# Reading a minibinder interface on phosphoribosylanthranilate isomerase

The surface covered on this bacterial enzyme includes an exposed strand at the start of its chain, a neighboring helix, and a patch rich in aromatic and other nonpolar side chains. A 93-residue minibinder meets these with its third strand, its first helix and a loop, respectively.

Target sequence: MKVCGITNEEDIKICIQAGVDALGFVVEYPIDVPWNINRTFAKKLLYLVPPFITTVLVAGGENRNIVNLVKFLRPDCVLCFNRY

Starting binder: SRRDLILAIVAIGRAAERNPDYRADRRRPRLFRFEVEGESFVLAIDRRNRAHVYRSAGDFSPFVASRDGRPVDPLPYRDAQGRLRRARMLELN

Predicted structure:
Amino acid sequence: MKVCGITNEEDIKICIQAGVDALGFVVEYPIDVPWNINRTFAKKLLYLVPPFITTVLVAGGENRNIVNLVKFLRPDCVLCFNRY
Amino acid sequence: SRRDLILAIVAIGRAAERNPDYRADRRRPRLFRFEVEGESFVLAIDRRNRAHVYRSAGDFSPFVASRDGRPVDPLPYRDAQGRLRRARMLELN
Repeated sequence: MKVCGITNEEDIKICIQAGVDALGFVVEYPIDVPWNINRTFAKKLLYLVPPFITTVLVAGGENRNIVNLVKFLRPDCVLCFNRY
Repeated sequence: SRRDLILAIVAIGRAAERNPDYRADRRRPRLFRFEVEGESFVLAIDRRNRAHVYRSAGDFSPFVASRDGRPVDPLPYRDAQGRLRRARMLELN
């Protein structure tokens, strides 16, 4: 099971305690949503995710930017949404 | 509380994974909309029958939005007081 829209350390802790298998992060997404976070903050949060929990980057927009985010964050998985 | 909200959406996702009425076709995922404590979510059941829960607001959707949903078997969760509740689930087309 995956939970997406992680924005803080407390959410990570609660999801881990609840036995969630994957955590999704919406990073610099081109649509302005409340759970959209910048790449440096996302990297801090990803560091807090223990092994065996899959990290998922939810990204969109220009392919070059998505590639740069992947290189910077090095998530386990990427979900790309270029349409709304 | 935020903890209770996360526990509720995890319970709903787990219940979906166990409910045969939520089983996905091998060709495409199934999408559902639900609310808990006034917050909106999308549940996706992928082709491997794994639950993915996404937050939803306004125009944001990780998938192409459907205009209407069809009611499906509601899913159980516990509220902040520990009471068993059933989330109304609407399947998106």

All structures and outcomes here are computed predictions, and none has been measured. Each candidate carries changes to the binder and is compared with the baseline, the best design so far. Changes are kept only when a candidate becomes the baseline. Because they come in groups, explanations are inferences.

## The helix face

What happens with V10K and E17Y in the first helix?

Prediction: The candidate ranks far lower, and no reliable pose emerges. Binder Val10 originally nestles against target Met1, Ala18 and Val20, while Glu17 only grazes Met1. A charged lysine plausibly suits that greasy pocket poorly, although the tyrosine may contribute.

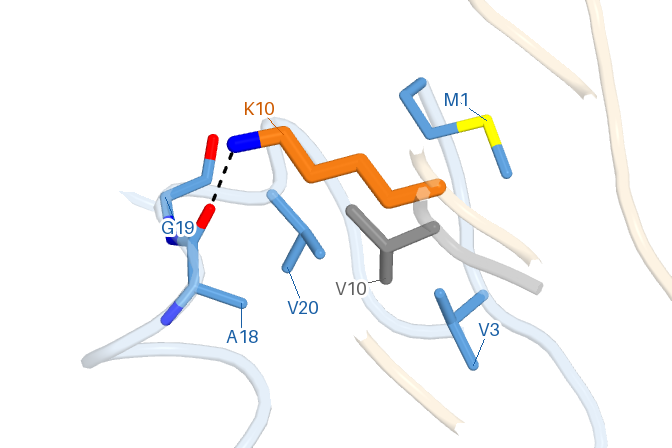
V10K beside target Met1, Ala18 and Val20, with the old side chain gray, the new one orange and target residues blue. Each close-up shows one of several predicted models, with close polar atoms joined by dashes; the text counts only contacts that most of the models share.

## The paired strand and its loop

How do the strand changes H52F and R55E fare?

Prediction: They come out behind. The new side chains keep the old partners, target Lys2 and Trp35 respectively, but binder Tyr54 loses its hydrogen bond and packing with Lys2. That indirect loss may outweigh new contacts along the helix.

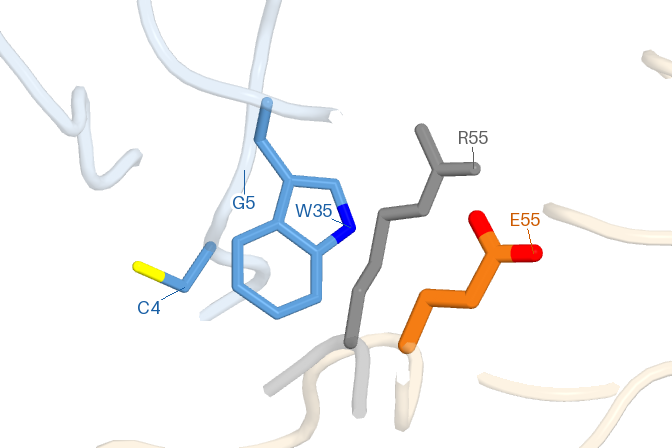
R55E near target Cys4, Gly5 and Trp35.

What about two prolines, R55P in the strand and F63P in the loop?

Prediction: The candidate ranks higher and becomes the baseline. Where binder Arg55 lay against target Trp35, proline also reaches Cys4 and Gly5, suggesting that its compact ring fits this corner. Binder Pro63 preserves the contact with target Phe81.

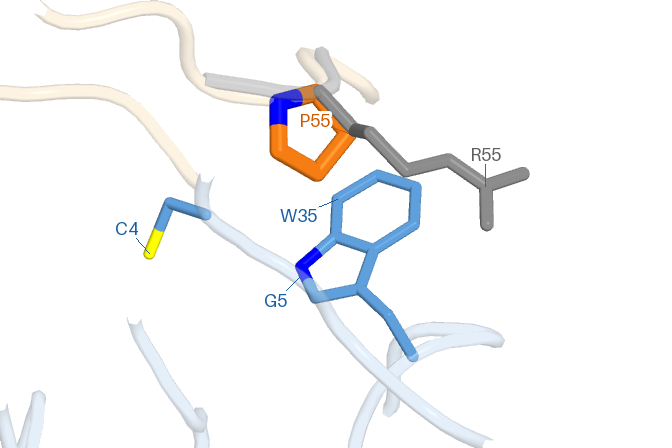
R55P with target Cys4, Gly5 and Trp35.

What follows from I9A in the helix and D59N in the loop?

Prediction: The pair is computed to be strongly unfavorable. Binder Ile9 brushes target Met1 and Val3, whereas alanine brushes only Met1; Asn59 makes firmer contact with target Ile31. These small shifts hardly explain the drop, though binder Tyr54 and Phe60 also leave target Phe81.

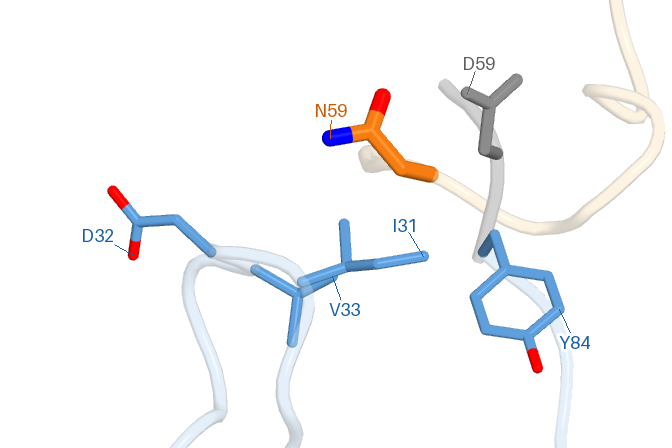
D59N near target Ile31, Asp32 and Val33.

How does the strand respond to A51W and V53M?

Prediction: This candidate ranks lower. Backbone hydrogen bonds to target Lys2 and Cys4 survive, and binder Met53 adds contact with target Met1. However, binder Tyr54 lets go of Lys2, so the added bulk may disturb neighboring side chains.

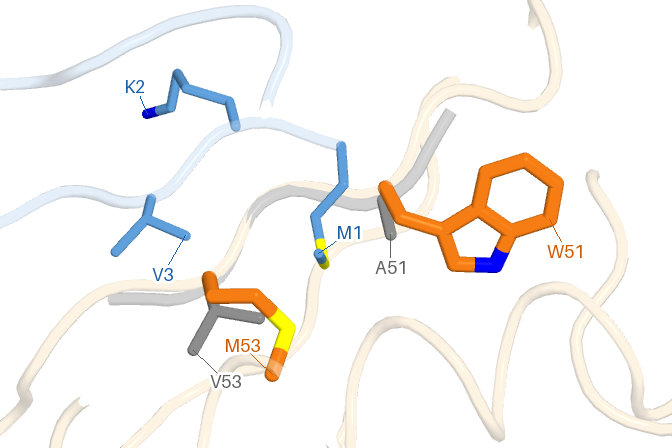
V53M and A51W alongside target Met1, Lys2 and Val3.

## Both flanks of the strand

What do R2S in the helix and A51D in the strand do?

Prediction: They are predicted to be harmful. Binder Arg2's salt bridge to target Asp11 becomes a serine hydrogen bond, giving up a charge pair. Binder Asp51 keeps its backbone pairing and touches target Met1, but binder Val10 slips off Met1 and Val20.

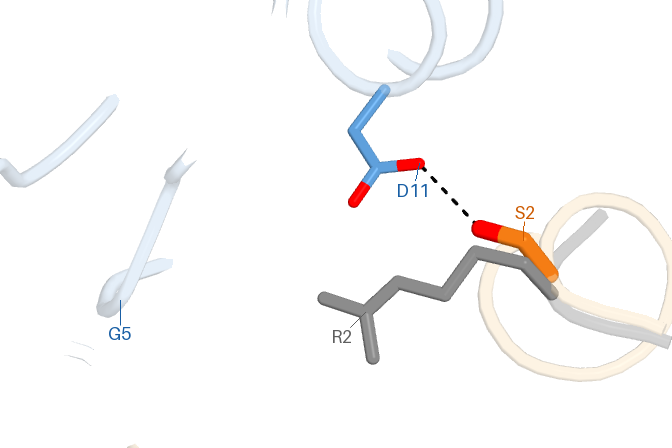
R2S with target Gly5 and Asp11.

Where do I6L in the helix and P55S in the strand place the design?

Prediction: It comes out far behind. Binder Leu6 keeps isoleucine's contacts with target Asp11 and Ile14 and adds Cys15. Ser55, however, holds none of proline's contacts with target Cys4, Gly5 and Trp35. Emptying that corner is a plausible cost, though leucine may share the blame.

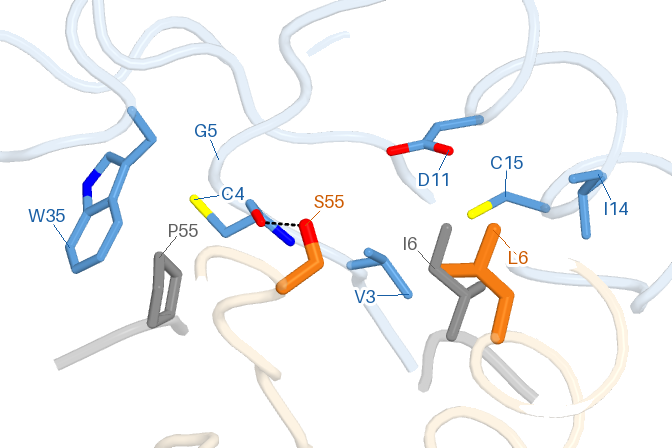
I6L and P55S among target Cys4, Gly5, Asp11, Ile14, Cys15 and Trp35.

How does swapping residue types with R3W in the helix and F60R in the loop turn out?

Prediction: The candidate comes out ahead and is the new baseline. Binder Trp3 keeps arginine's contact with target Ile14 and extends to Gln17, and the helix gains contacts with target Met1, Cys15 and Ala18. Binder Arg60 merely skims target Ile31, abandoning phenylalanine's broad contact with Val26, Tyr29, Val33, Trp35, Val58 and Phe81. A better-seated helix may compensate.

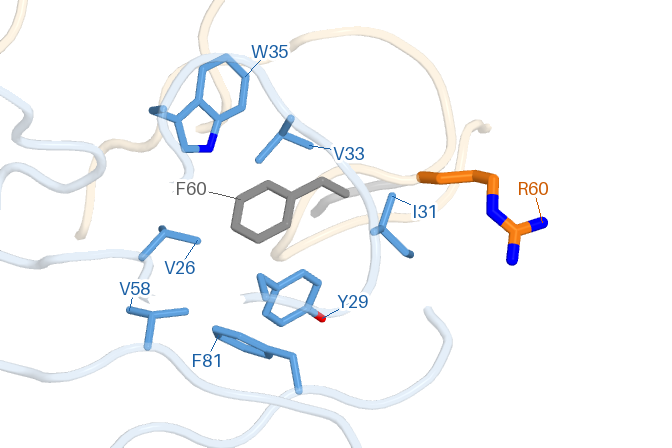
F60R beside target Val26, Tyr29, Ile31, Val33, Trp35 and Phe81.

What comes of the loop changes P63A and A65S?

Prediction: They are computed to be unfavorable. Binder Pro63 rests on target Phe81 and Ala65 on target Tyr84, and neither replacement keeps a lasting contact. Nonpolar contact with these rings appears useful.

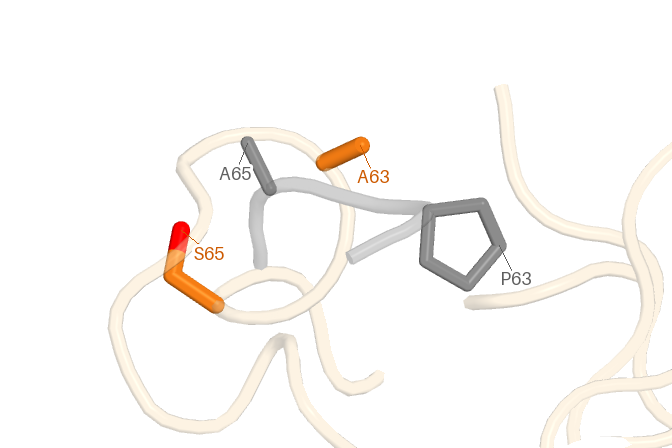
P63A and A65S, with the old binder laid onto the new pose and no target residue close enough to draw.

## The tip of the helix and its partners

How does R2Q fare alongside the strand change A51L?

Prediction: The candidate ranks much lower. Binder Gln2 hydrogen-bonds to target Asp11 but cannot form arginine's salt bridge. Leu51 keeps its backbone bond to target Lys2, while binder Tyr54 loses its hydrogen bond there and binder Arg14 and Glu17 stop resting on target Met1. Both lost charge and added bulk could matter.

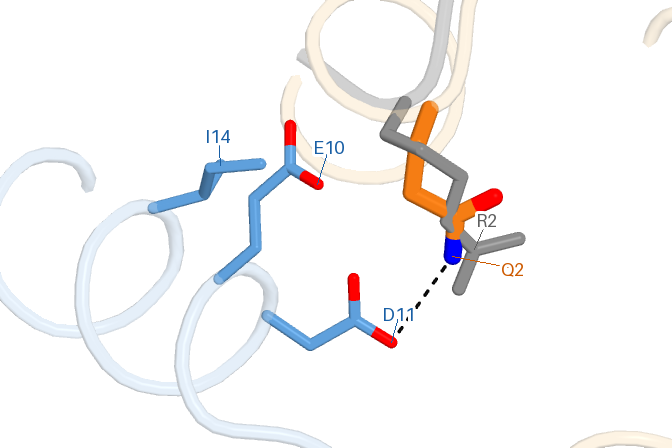
R2Q near target Glu10, Asp11 and Ile14.

What is the effect of W3Y, with A87V in the sixth strand and N93Q at the chain's end?

Prediction: The trio is predicted to be helpful and becomes the baseline. Binder Tyr3 stays on target Ile14 without tryptophan's reach to Gln17, and binder Pro62 gains target Val26. Positions 87 and 93 make no stable target contact before or after, so the source of the gain is unclear.

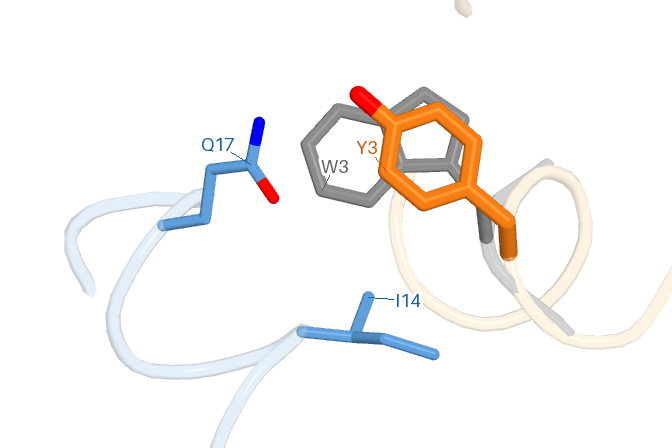
W3Y with target Ile14 and Gln17.

What happens when Y3R joins the strand change Y54F?

Prediction: The design comes out behind. Binder Arg3 still meets target Ile14 and adds a hydrogen bond to Gln17. Phe54 keeps target Cys4 and gains Phe81, but lacks the hydroxyl for tyrosine's hydrogen bond to Lys2. Losing that bond, or the ring at position 3, could be responsible.

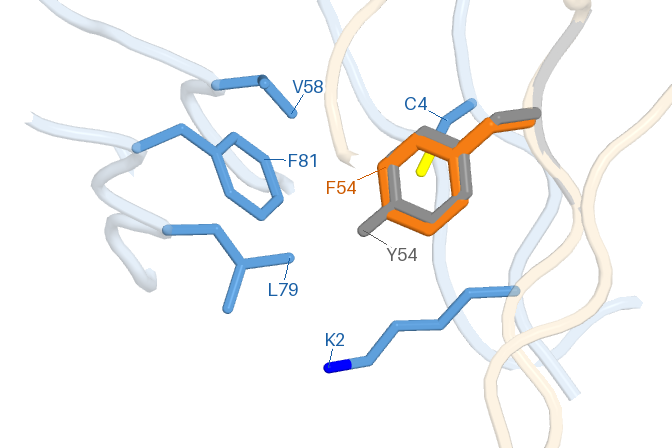
Y54F among target Lys2, Cys4, Val58, Leu79 and Phe81.

What about adjacent lysines, R2K and Y3K?

Prediction: They are computed to be highly unfavorable. The salt bridge to target Asp11 and the contact with Ile14 both persist, so positive charge alone seems insufficient. Farther away, binder Ile9, Tyr54 and Pro55 lose their links to target Val3, Lys2 and Gly5, respectively.

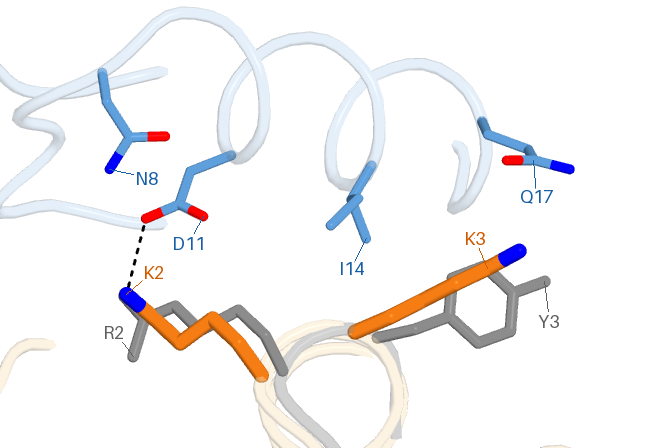
R2K and Y3K near target Asp11, Ile14 and Gln17.

## Along the helix and into the loop

How does I6Y do with the loop changes R60Q and S61T?

Prediction: The candidate ranks lower. Binder Tyr6 keeps isoleucine's partners, adding target Val3 and a hydrogen bond to Asp11. Thr61 settles on target Trp35, while Gln60 loosens the hold arginine has by now on target Ile31. The contacts give no clear explanation.

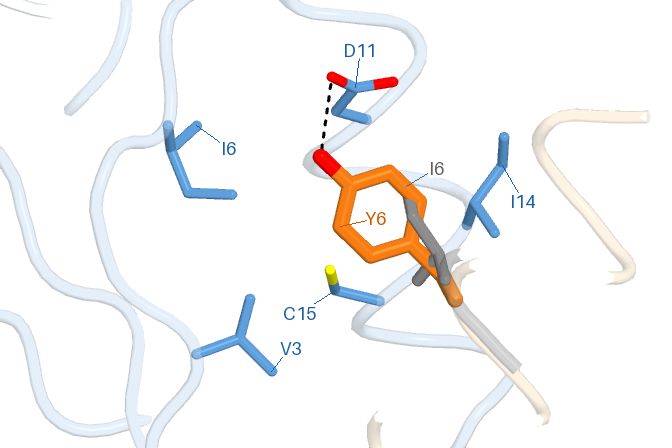
I6Y with target Val3, Asp11, Ile14 and Cys15.

What results from I6L, H52Y and R60H, spanning helix, strand and loop?

Prediction: The combination comes out far behind. Binder Leu6 touches the same residues as isoleucine, but Tyr52 lacks histidine's hydrogen bond to target Lys2, and Tyr54 loses its own. Binder His60 leaves target Ile31, and Pro62 moves from target Val26 and Val58 to Trp35. Weaker anchoring around Lys2 is one plausible cause.

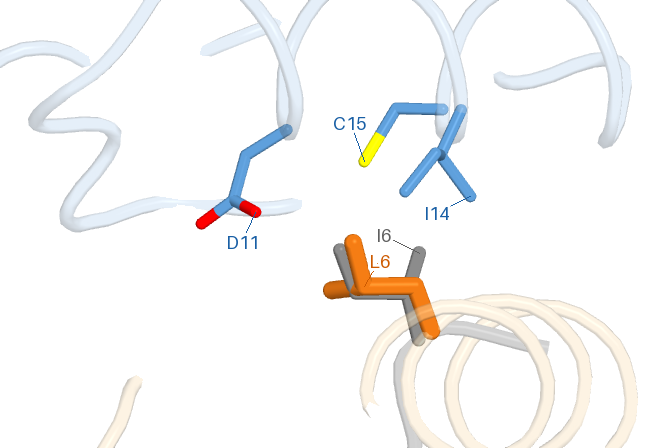
I6L beside target Asp11, Ile14 and Cys15.

How do I9P in the helix and P55Y in the strand fare?

Prediction: They are predicted to be very harmful, leaving no dependable pose. In the baseline, binder Ile9 touches target Val3, and Pro55 sits against target Gly5 and Trp35. Proline can break a helix, and tyrosine may overfill that corner.

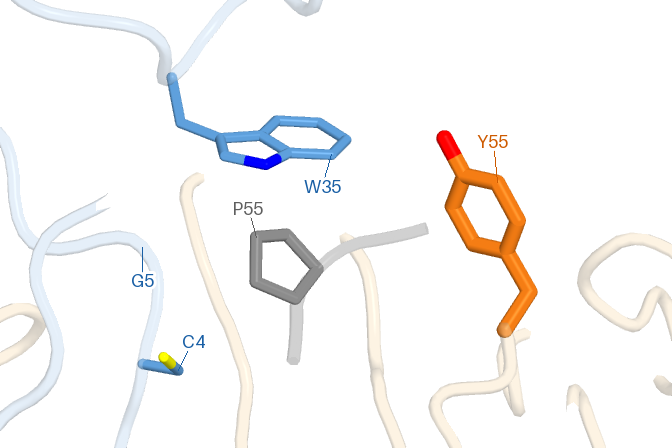
P55Y near target Cys4, Gly5 and Trp35, with the variant laid onto the earlier design's pose.

What does Y3R do when paired with Q93R at the chain's end?

Prediction: The candidate ranks lower. Binder Arg3 retains target Ile14, and position 93 still has no settled target contact. Binder Leu7, Ile9 and Pro62 lose target Ala18, Val3 and Val26, respectively, hinting that an aromatic ring at position 3 helps seat the binder.

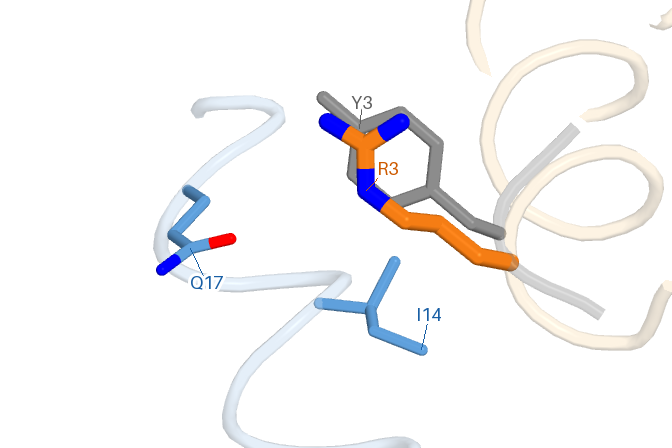
Y3R with target Ile14 and Gln17.

## What this target wants

The best design is the candidate that introduces W3Y, A87V and N93Q. It differs from the start by R3Y, R55P, F60R, F63P, A87V and N93Q, and ranks far higher, with a confidently predicted interface.

Final binder: SRYDLILAIVAIGRAAERNPDYRADRRRPRLFRFEVEGESFVLAIDRRNRAHVYPSAGDRSPPVASRDGRPVDPLPYRDAQGRLRRVRMLELQ

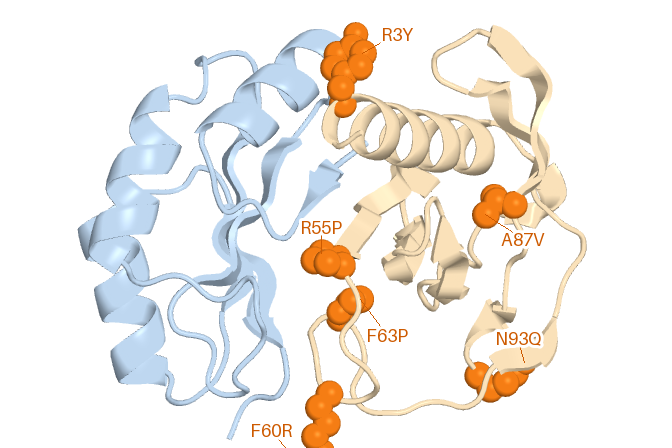
The final complex, with the target pale blue, the binder pale orange and side chains that differ from the start as orange spheres.

On the binder's helix, the predictions favor Arg2 opposite target Asp11 and an aromatic residue at position 3 against target Ile14. They also favor keeping nonpolar Ile6, Ile9 and Val10 against the target's Val3, Ile14, Cys15, Ala18 and Val20. Binder Arg14's salt bridge to target Asp21 remains but is never tested directly.

On the strand, they favor small Ala51 and Val53 pairing with the target backbone, His52 and Tyr54 hydrogen-bonding to target Lys2, and compact Pro55 beside target Gly5 and Trp35. In the loop, binder Pro62 and Pro63 cover target Phe81, and Arg60 against target Ile31 is preferred in these combinations over glutamine or histidine.

The predictions argue against charge in the Val10 pocket, proline mid-helix, replacing Arg2 or Ala51, and changes that cost Tyr54 its hydrogen bond. Each warning rests on grouped changes, and extra contacts alone do not ensure a higher rank.